The target was an HTH hxlR-type domain-containing protein from Bacteroidota.

Target sequence: MLTREGCPKNVLAIKDALEALEGKWKLLIMLSLSTGTKRFKEISKDINGITDKMLSKELKMLEENKLIKRDVFDTFPPTVEYSITKHGKSIEKVLDALYLWGLEHRKQVMQK

Starting nanobody, numbered sequentially along the chain: EVQLVESGGGLVQAGGSLRLSCVASGINFNLIVMAWYRQPPGNERDWVATIRPWRTLYADSVKGRFTVSRDNAKNTLYLQMNSLEPEDTATYYCWDAMKEIWGQGTLVTVSS

Predicted starting complex, target first:
Amino acid sequence: MLTREGCPKNVLAIKDALEALEGKWKLLIMLSLSTGTKRFKEISKDINGITDKMLSKELKMLEENKLIKRDVFDTFPPTVEYSITKHGKSIEKVLDALYLWGLEHRKQVMQK
Amino acid sequence: EVQLVESGGGLVQAGGSLRLSCVASGINFNLIVMAWYRQPPGNERDWVATIRPWRTLYADSVKGRFTVSRDNAKNTLYLQMNSLEPEDTATYYCWDAMKEIWGQGTLVTVSS
Repeated sequence: MLTREGCPKNVLAIKDALEALEGKWKLLIMLSLSTGTKRFKEISKDINGITDKMLSKELKMLEENKLIKRDVFDTFPPTVEYSITKHGKSIEKVLDALYLWGLEHRKQVMQK
Repeated sequence: EVQLVESGGGLVQAGGSLRLSCVASGINFNLIVMAWYRQPPGNERDWVATIRPWRTLYADSVKGRFTVSRDNAKNTLYLQMNSLEPEDTATYYCWDAMKEIWGQGTLVTVSS
């Protein structure tokens, strides 16, 4: 959790990044939303094995961290949509770096 | 219950070209993060390329020769392989990172 201004806690920015993206689901949700605005069930279908309870929890945390936006429309029945924010899109460079590092890491671990 | 089925493998002369397809089947399937891997005879499965909504990444050994593309309307991932060499001989697999499923593979043999 980010500290309030005027308090020098969590000065290591990496801790802030890890808190915002921790767990195995947040990055997958961001990948799903990188292709466009989606409803809850559409996100669920994109990700293997996530429960509705877990997806709801993760979406709430991503919204609280301003990585995604939740919009409610007055339709019949009411429609809820999720989309990636400008701040959320900045994560693409982080995902690229993690992926390339992960490929090399796997090679090192499997090396004899 | 999504399935990935590769096709387009076969025997080709060195210097030739071949186009592989990977068709995703199943209800409400979206291609978001997909990859190609290959397994040379008697060796481990090696990463070839990964396509993401914003970027495609290639292994150094195939850069400039191989191109990944997709057609989301047909739920199909493609691998265009040019300037093939005997070292490219392998069983080629597609992989869906979101669903964590493999295709069955298609054999490519490059003769000298």

All structures and binding effects were predicted rather than measured, and may be mistaken.

## Variant 1

With I to V at position 32 (CDR1) and L to P at position 57 (CDR2), the nanobody underperformed the starting template in silico. V32 kept target L31 and T35 but exchanged D46 for S32. P57 retained target Y99 but lost L100, and binder framework residue W47 also lost Y99. Thinner hydrophobic packing may have been responsible.

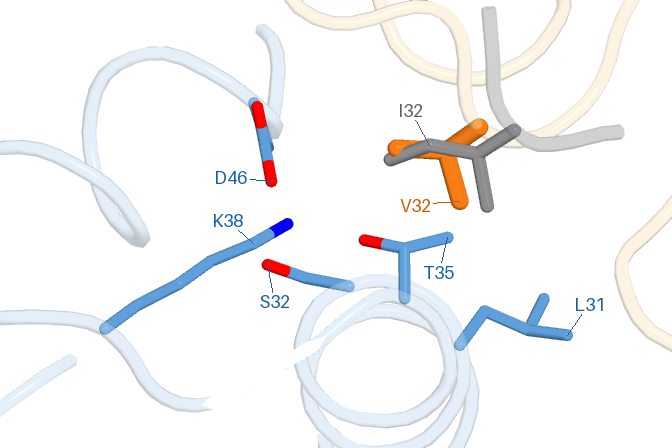
I to V at position 32 near target L31, S32, T35 and D46, with the old side chain gray, the new one orange and target residues blue. The close-ups each come from a single predicted structure, whose polar contacts are dashed; the description keeps to bonds found in a majority of the models.

## Variant 2

The modelled interface improved with M to V at position 34 (CDR1) and A to I at position 97 (CDR3). Position 34 made no steady target contact in either form, whereas the larger I97 reached target Y99. This nonpolar contact may have outweighed the loss of hydrogen bonds from binder N30 and W47, although neither replacement was tested alone. This variant became the template.

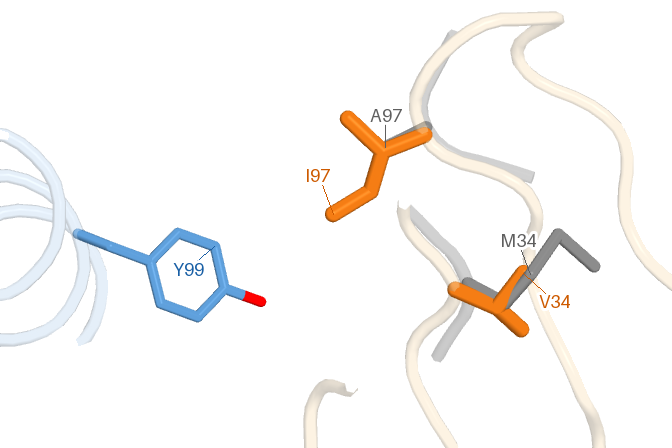
A to I at position 97 and M to V at position 34, with target Y99.

## Variant 3

Predicted affinity was lower after T to V at position 50 and L to I at position 57, both in CDR2. T50 had packed against and hydrogen-bonded to target Y99, while valine, lacking the hydroxyl, only grazed L103. I57 kept target L100 but lost Y99, as did binder W47. Both conservative replacements thus withdrew contacts from the same tyrosine, a plausible cause.

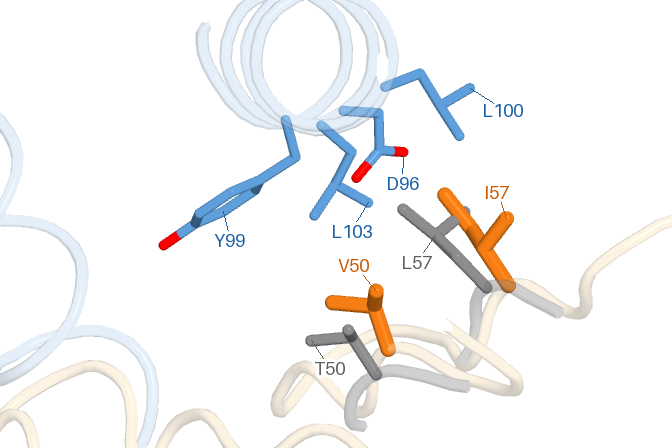
L to I at position 57 and T to V at position 50, with target Y99, L100 and L103.

## Variant 4

R to T at position 55 and L to A at position 57, both in CDR2, were expected to reduce affinity sharply. In the template, R55 formed a salt bridge with target D96, and L57 covered Y99 and L100. Alanine would offer much less hydrophobic surface, but the variant could not be placed reliably on the target, so the cause remained uncertain.

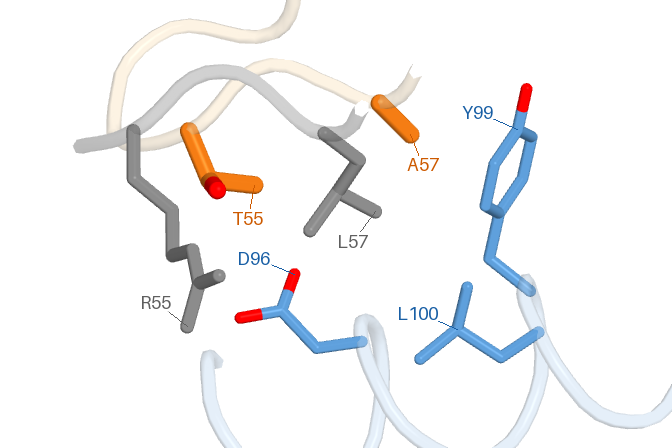
L to A at position 57 and R to T at position 55, with target D96, Y99 and L100.

## Variant 5

A variant combining I to N at position 32, V to N at position 33 (both CDR1) and R to K at position 55 was inferior by the score. K55 preserved the salt bridge to target D96, and N33 added a hydrogen bond to the target L31 backbone. However, N32 lost target D46, and binder W54 lost L31. Polar amides probably suited the surroundings of this leucine poorly.

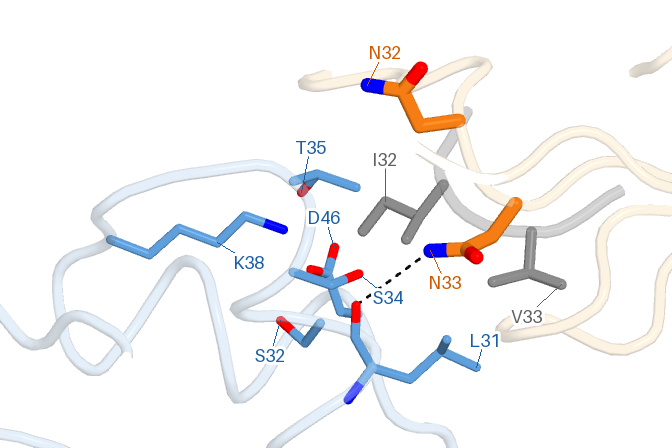
I to N at position 32 and V to N at position 33, with target L31, T35 and D46.

## Variant 6

Predicted affinity was essentially unchanged by R to Q at position 52 (CDR2), R to N at position 55 and K to P at position 99 (CDR3). Both salt bridges to target D96 became neutral hydrogen bonds, and position 52 lost target L95 and Y99. P99 rested against target N48 instead of bonding to the K45 backbone. Positive charge near D96 appeared dispensable, and the template was retained.

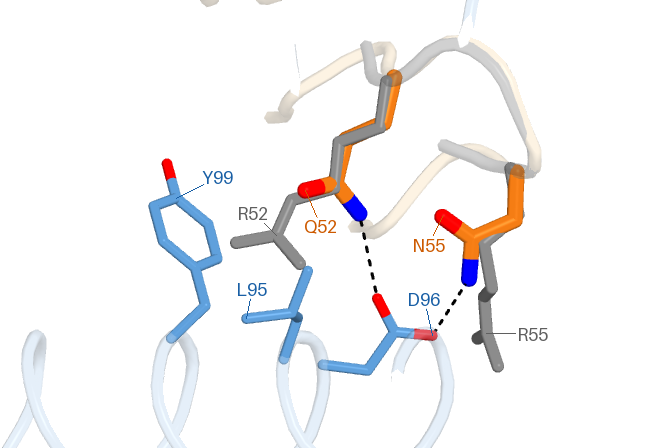
R to Q at position 52 and R to N at position 55, with target L95, D96 and Y99.

## Variant 7

K to N at position 99, on its own, caused the modelled interface to deteriorate. Like proline, asparagine traded the target K45 hydrogen bond for packing against N48. Here, however, neighbouring binder M98 also lost its backbone hydrogen bond with that target loop residue. The bond had survived in variant 6, so its loss may explain the difference.

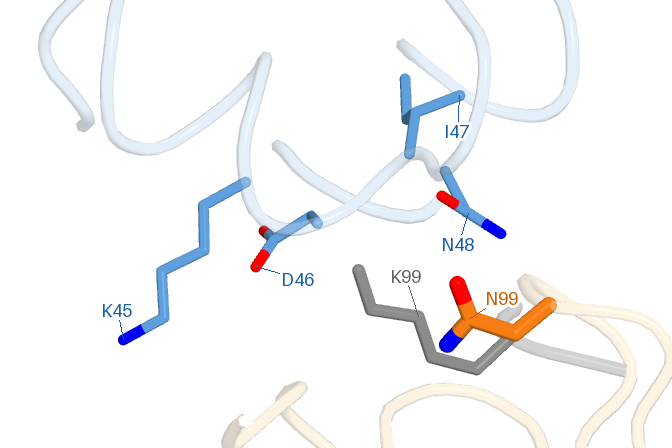
K to N at position 99, with target K45, D46 and N48.

## Variant 8

The single replacement of R to G at position 55 outperformed the template in silico. Glycine gave up the packing and salt bridge with target D96, while binder framework residue Y37 gained a hydrogen bond to target R106. The contacts did not clearly explain the benefit, though glycine's backbone freedom may have eased the CDR2 turn. G55 was carried forward.

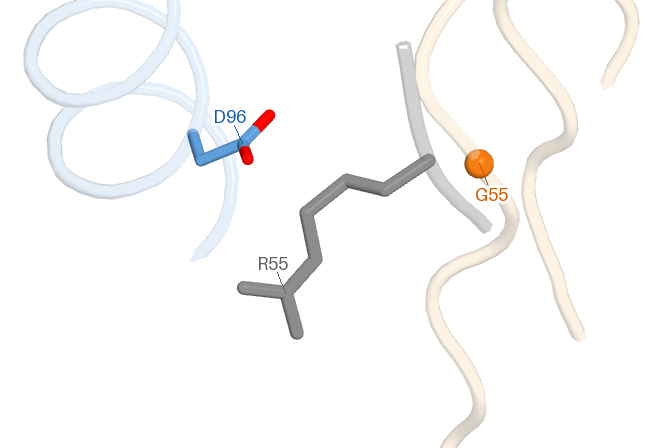
R to G at position 55, with target D96.

## Variant 9

After I to P at position 32 and R to S at position 52, predicted affinity was far lower. I32 had packed against target T35 and D46, and R52 had supplied the remaining salt bridge to D96. No dependable binding arrangement emerged. Proline may have distorted CDR1, or serine may have left a gap beside the target.

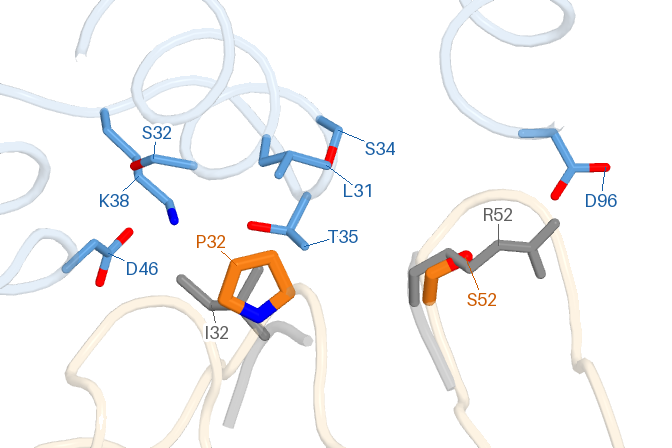
I to P at position 32 and R to S at position 52, with target T35, D46 and D96.

## Variant 10

The modelled interface deteriorated markedly with N to L at position 28 (CDR1), P to T at position 53 (CDR2) and L to N at position 57. L28 lost target K45, and T53 gained a hydrogen bond to target S34 but lost T35. Polar N57 no longer reached target Y99, and binder W47 lost L100. The new bond apparently could not offset the lost packing and, perhaps, proline's rigidity.

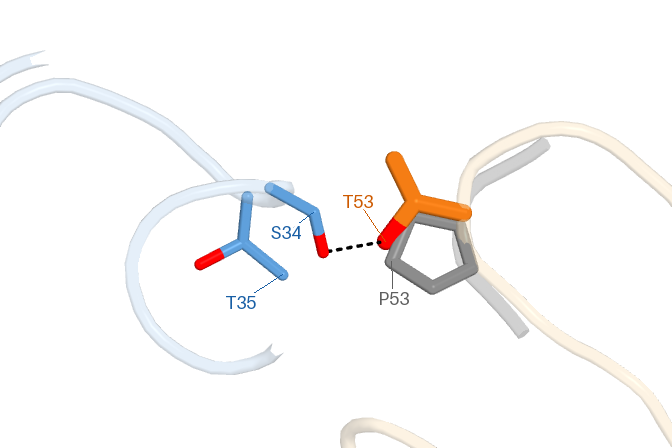
P to T at position 53, with target S34 and T35.

## Variant 11

N to R at position 28 performed about as well as the template in silico. Asparagine had packed against target K45, whereas the like-charged arginine only brushed it. The bond from binder Y37 to target R106 also disappeared, suggesting that neither contact contributed much. The template was unchanged.

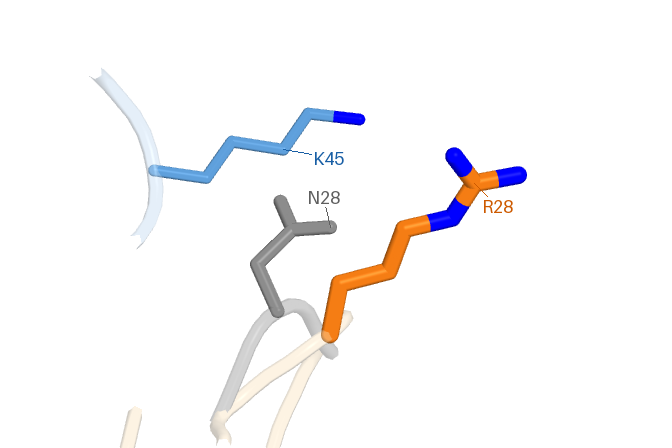
N to R at position 28, with target K45.

## Variant 12

Combining N to R at position 28, T to G at position 50 and P to T at position 53 gave a design far inferior by the score. R28 had no steady contact, G50 lost both interactions with target Y99, and T53 again bonded to target S34 while losing T35. Since R28 alone had been neutral, the CDR2 replacements were the likelier cause.

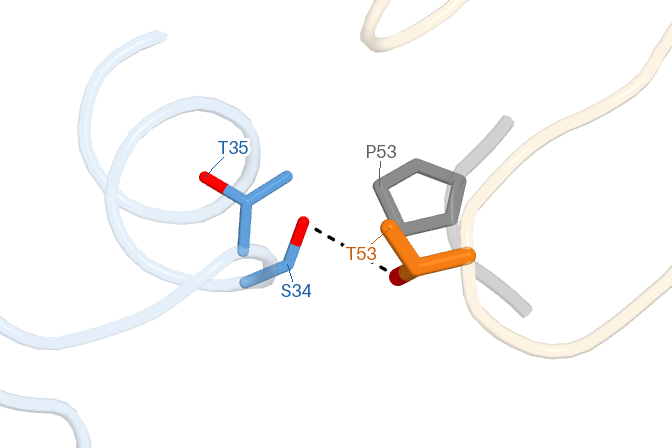
P to T at position 53, with target S34 and T35.

## Variant 13

I to M at position 32 together with R to N at position 52 was expected to reduce affinity greatly. M32 kept the contacts with target T35 and D46, while N52 exchanged the D96 salt bridge for a hydrogen bond. Glutamine had made that exchange without an overall penalty in variant 6, on an earlier template, so the contacts alone did not explain so large a drop.

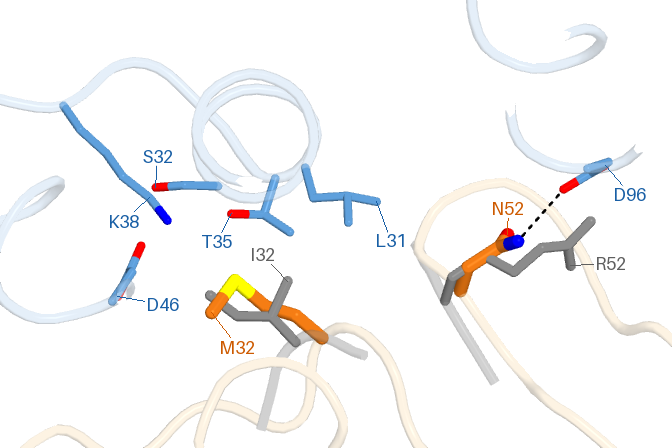
I to M at position 32 and R to N at position 52, with target T35, D46 and D96.

## Variant 14

With N to F at position 28, the design was comparable to the template by the score. The contact with target K45 was lost, and the ring found no steady partner, consistent with a peripheral position. N28 was kept.

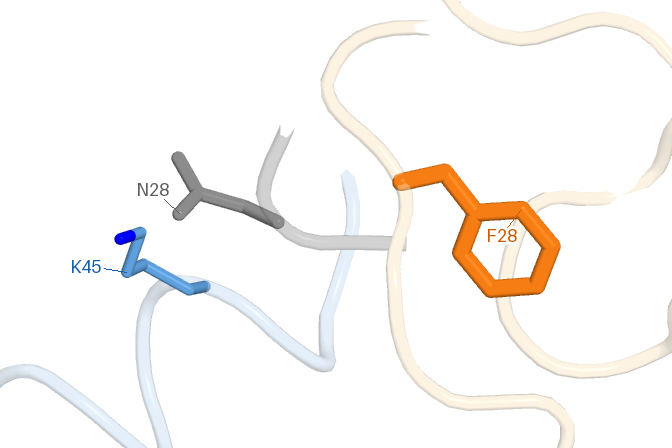
N to F at position 28, with target K45.

## Variant 15

Predicted affinity was higher with N to T at position 30 (CDR1), V to A at position 33 and R to F at position 52. T30 lost a marginal contact with target D46, and A33 still packed against target L31. F52 gave up the D96 salt bridge to pack against target L31 and Y99, and binder I32 regained L31. Aromatic packing between these two residues plausibly helped, although its contribution was not isolated. All three replacements entered the template.

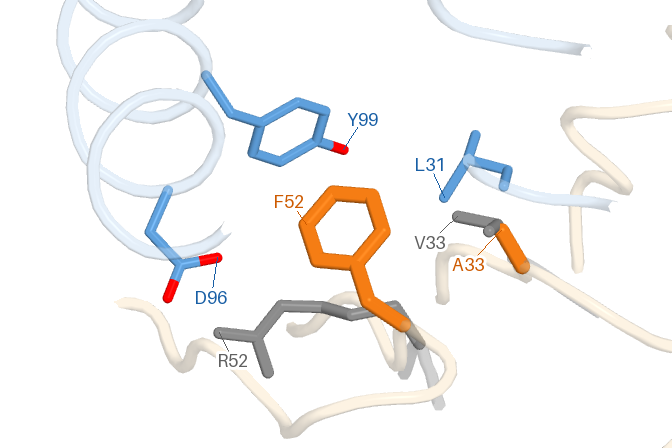
R to F at position 52 and V to A at position 33, with target L31, D96 and Y99.

## Variant 16

A variant with F to W at position 52, W to K at position 54 (CDR2) and M to N at position 98 (CDR3) underperformed severely in silico. In the template, all three residues packed against target L31. W54 also met target S34, E92 and L95 and hydrogen-bonded to D96, while M98 met target L28, S32 and D46. The variant had no credible modelled placement. Losing two large hydrophobic side chains, or crowding by W52, may have been responsible.

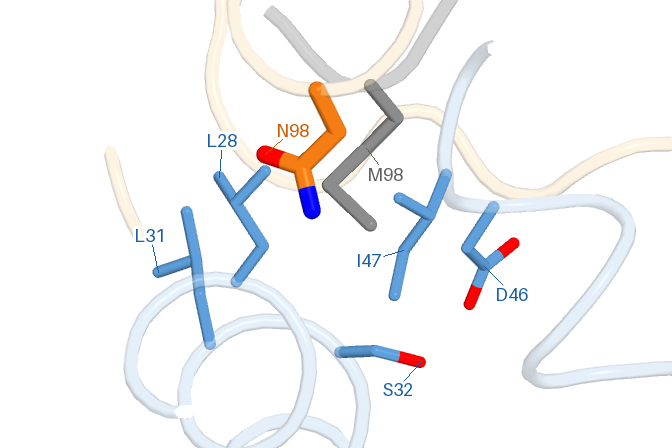
M to N at position 98, with target L28, L31, S32 and D46.

## Final design and binding preferences

Variant 15 was the best overall, with a confidently modelled interface and far higher predicted affinity than the start. It carried T30, A33, V34, F52, G55 and I97.

Final sequence: EVQLVESGGGLVQAGGSLRLSCVASGINFTLIAVAWYRQPPGNERDWVATIFPWGTLYADSVKGRFTVSRDNAKNTLYLQMNSLEPEDTATYYCWDIMKEIWGQGTLVTVSS

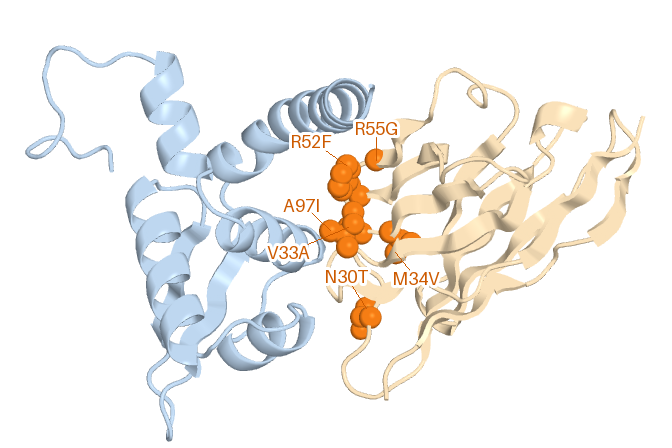
The final complex, with the target pale blue, the binder pale orange and side chains differing from the start as orange spheres.

The predictions favored hydrophobic coverage of two helical patches on the target. Around target L31, these contacts came from binder I32, A33, F52, P53, W54 and M98. Around target Y99 and L100, they came from binder W47, T50, F52 and L57, with threonine also providing a hydrogen bond. F52 spanned both patches. Polar contacts included binder W54 with target D96 and the binder M98 backbone with target N48.

Salt bridges to target D96 appeared unnecessary, glycine was favored at binder position 55, and position 28 tolerated very different side chains. The predictions argued against asparagine at binder position 99 and against disturbing I32, T50, P53, W54, L57 or M98, especially with smaller or more polar residues. Those six positions were only ever changed in combination, so their individual importance remained an inference.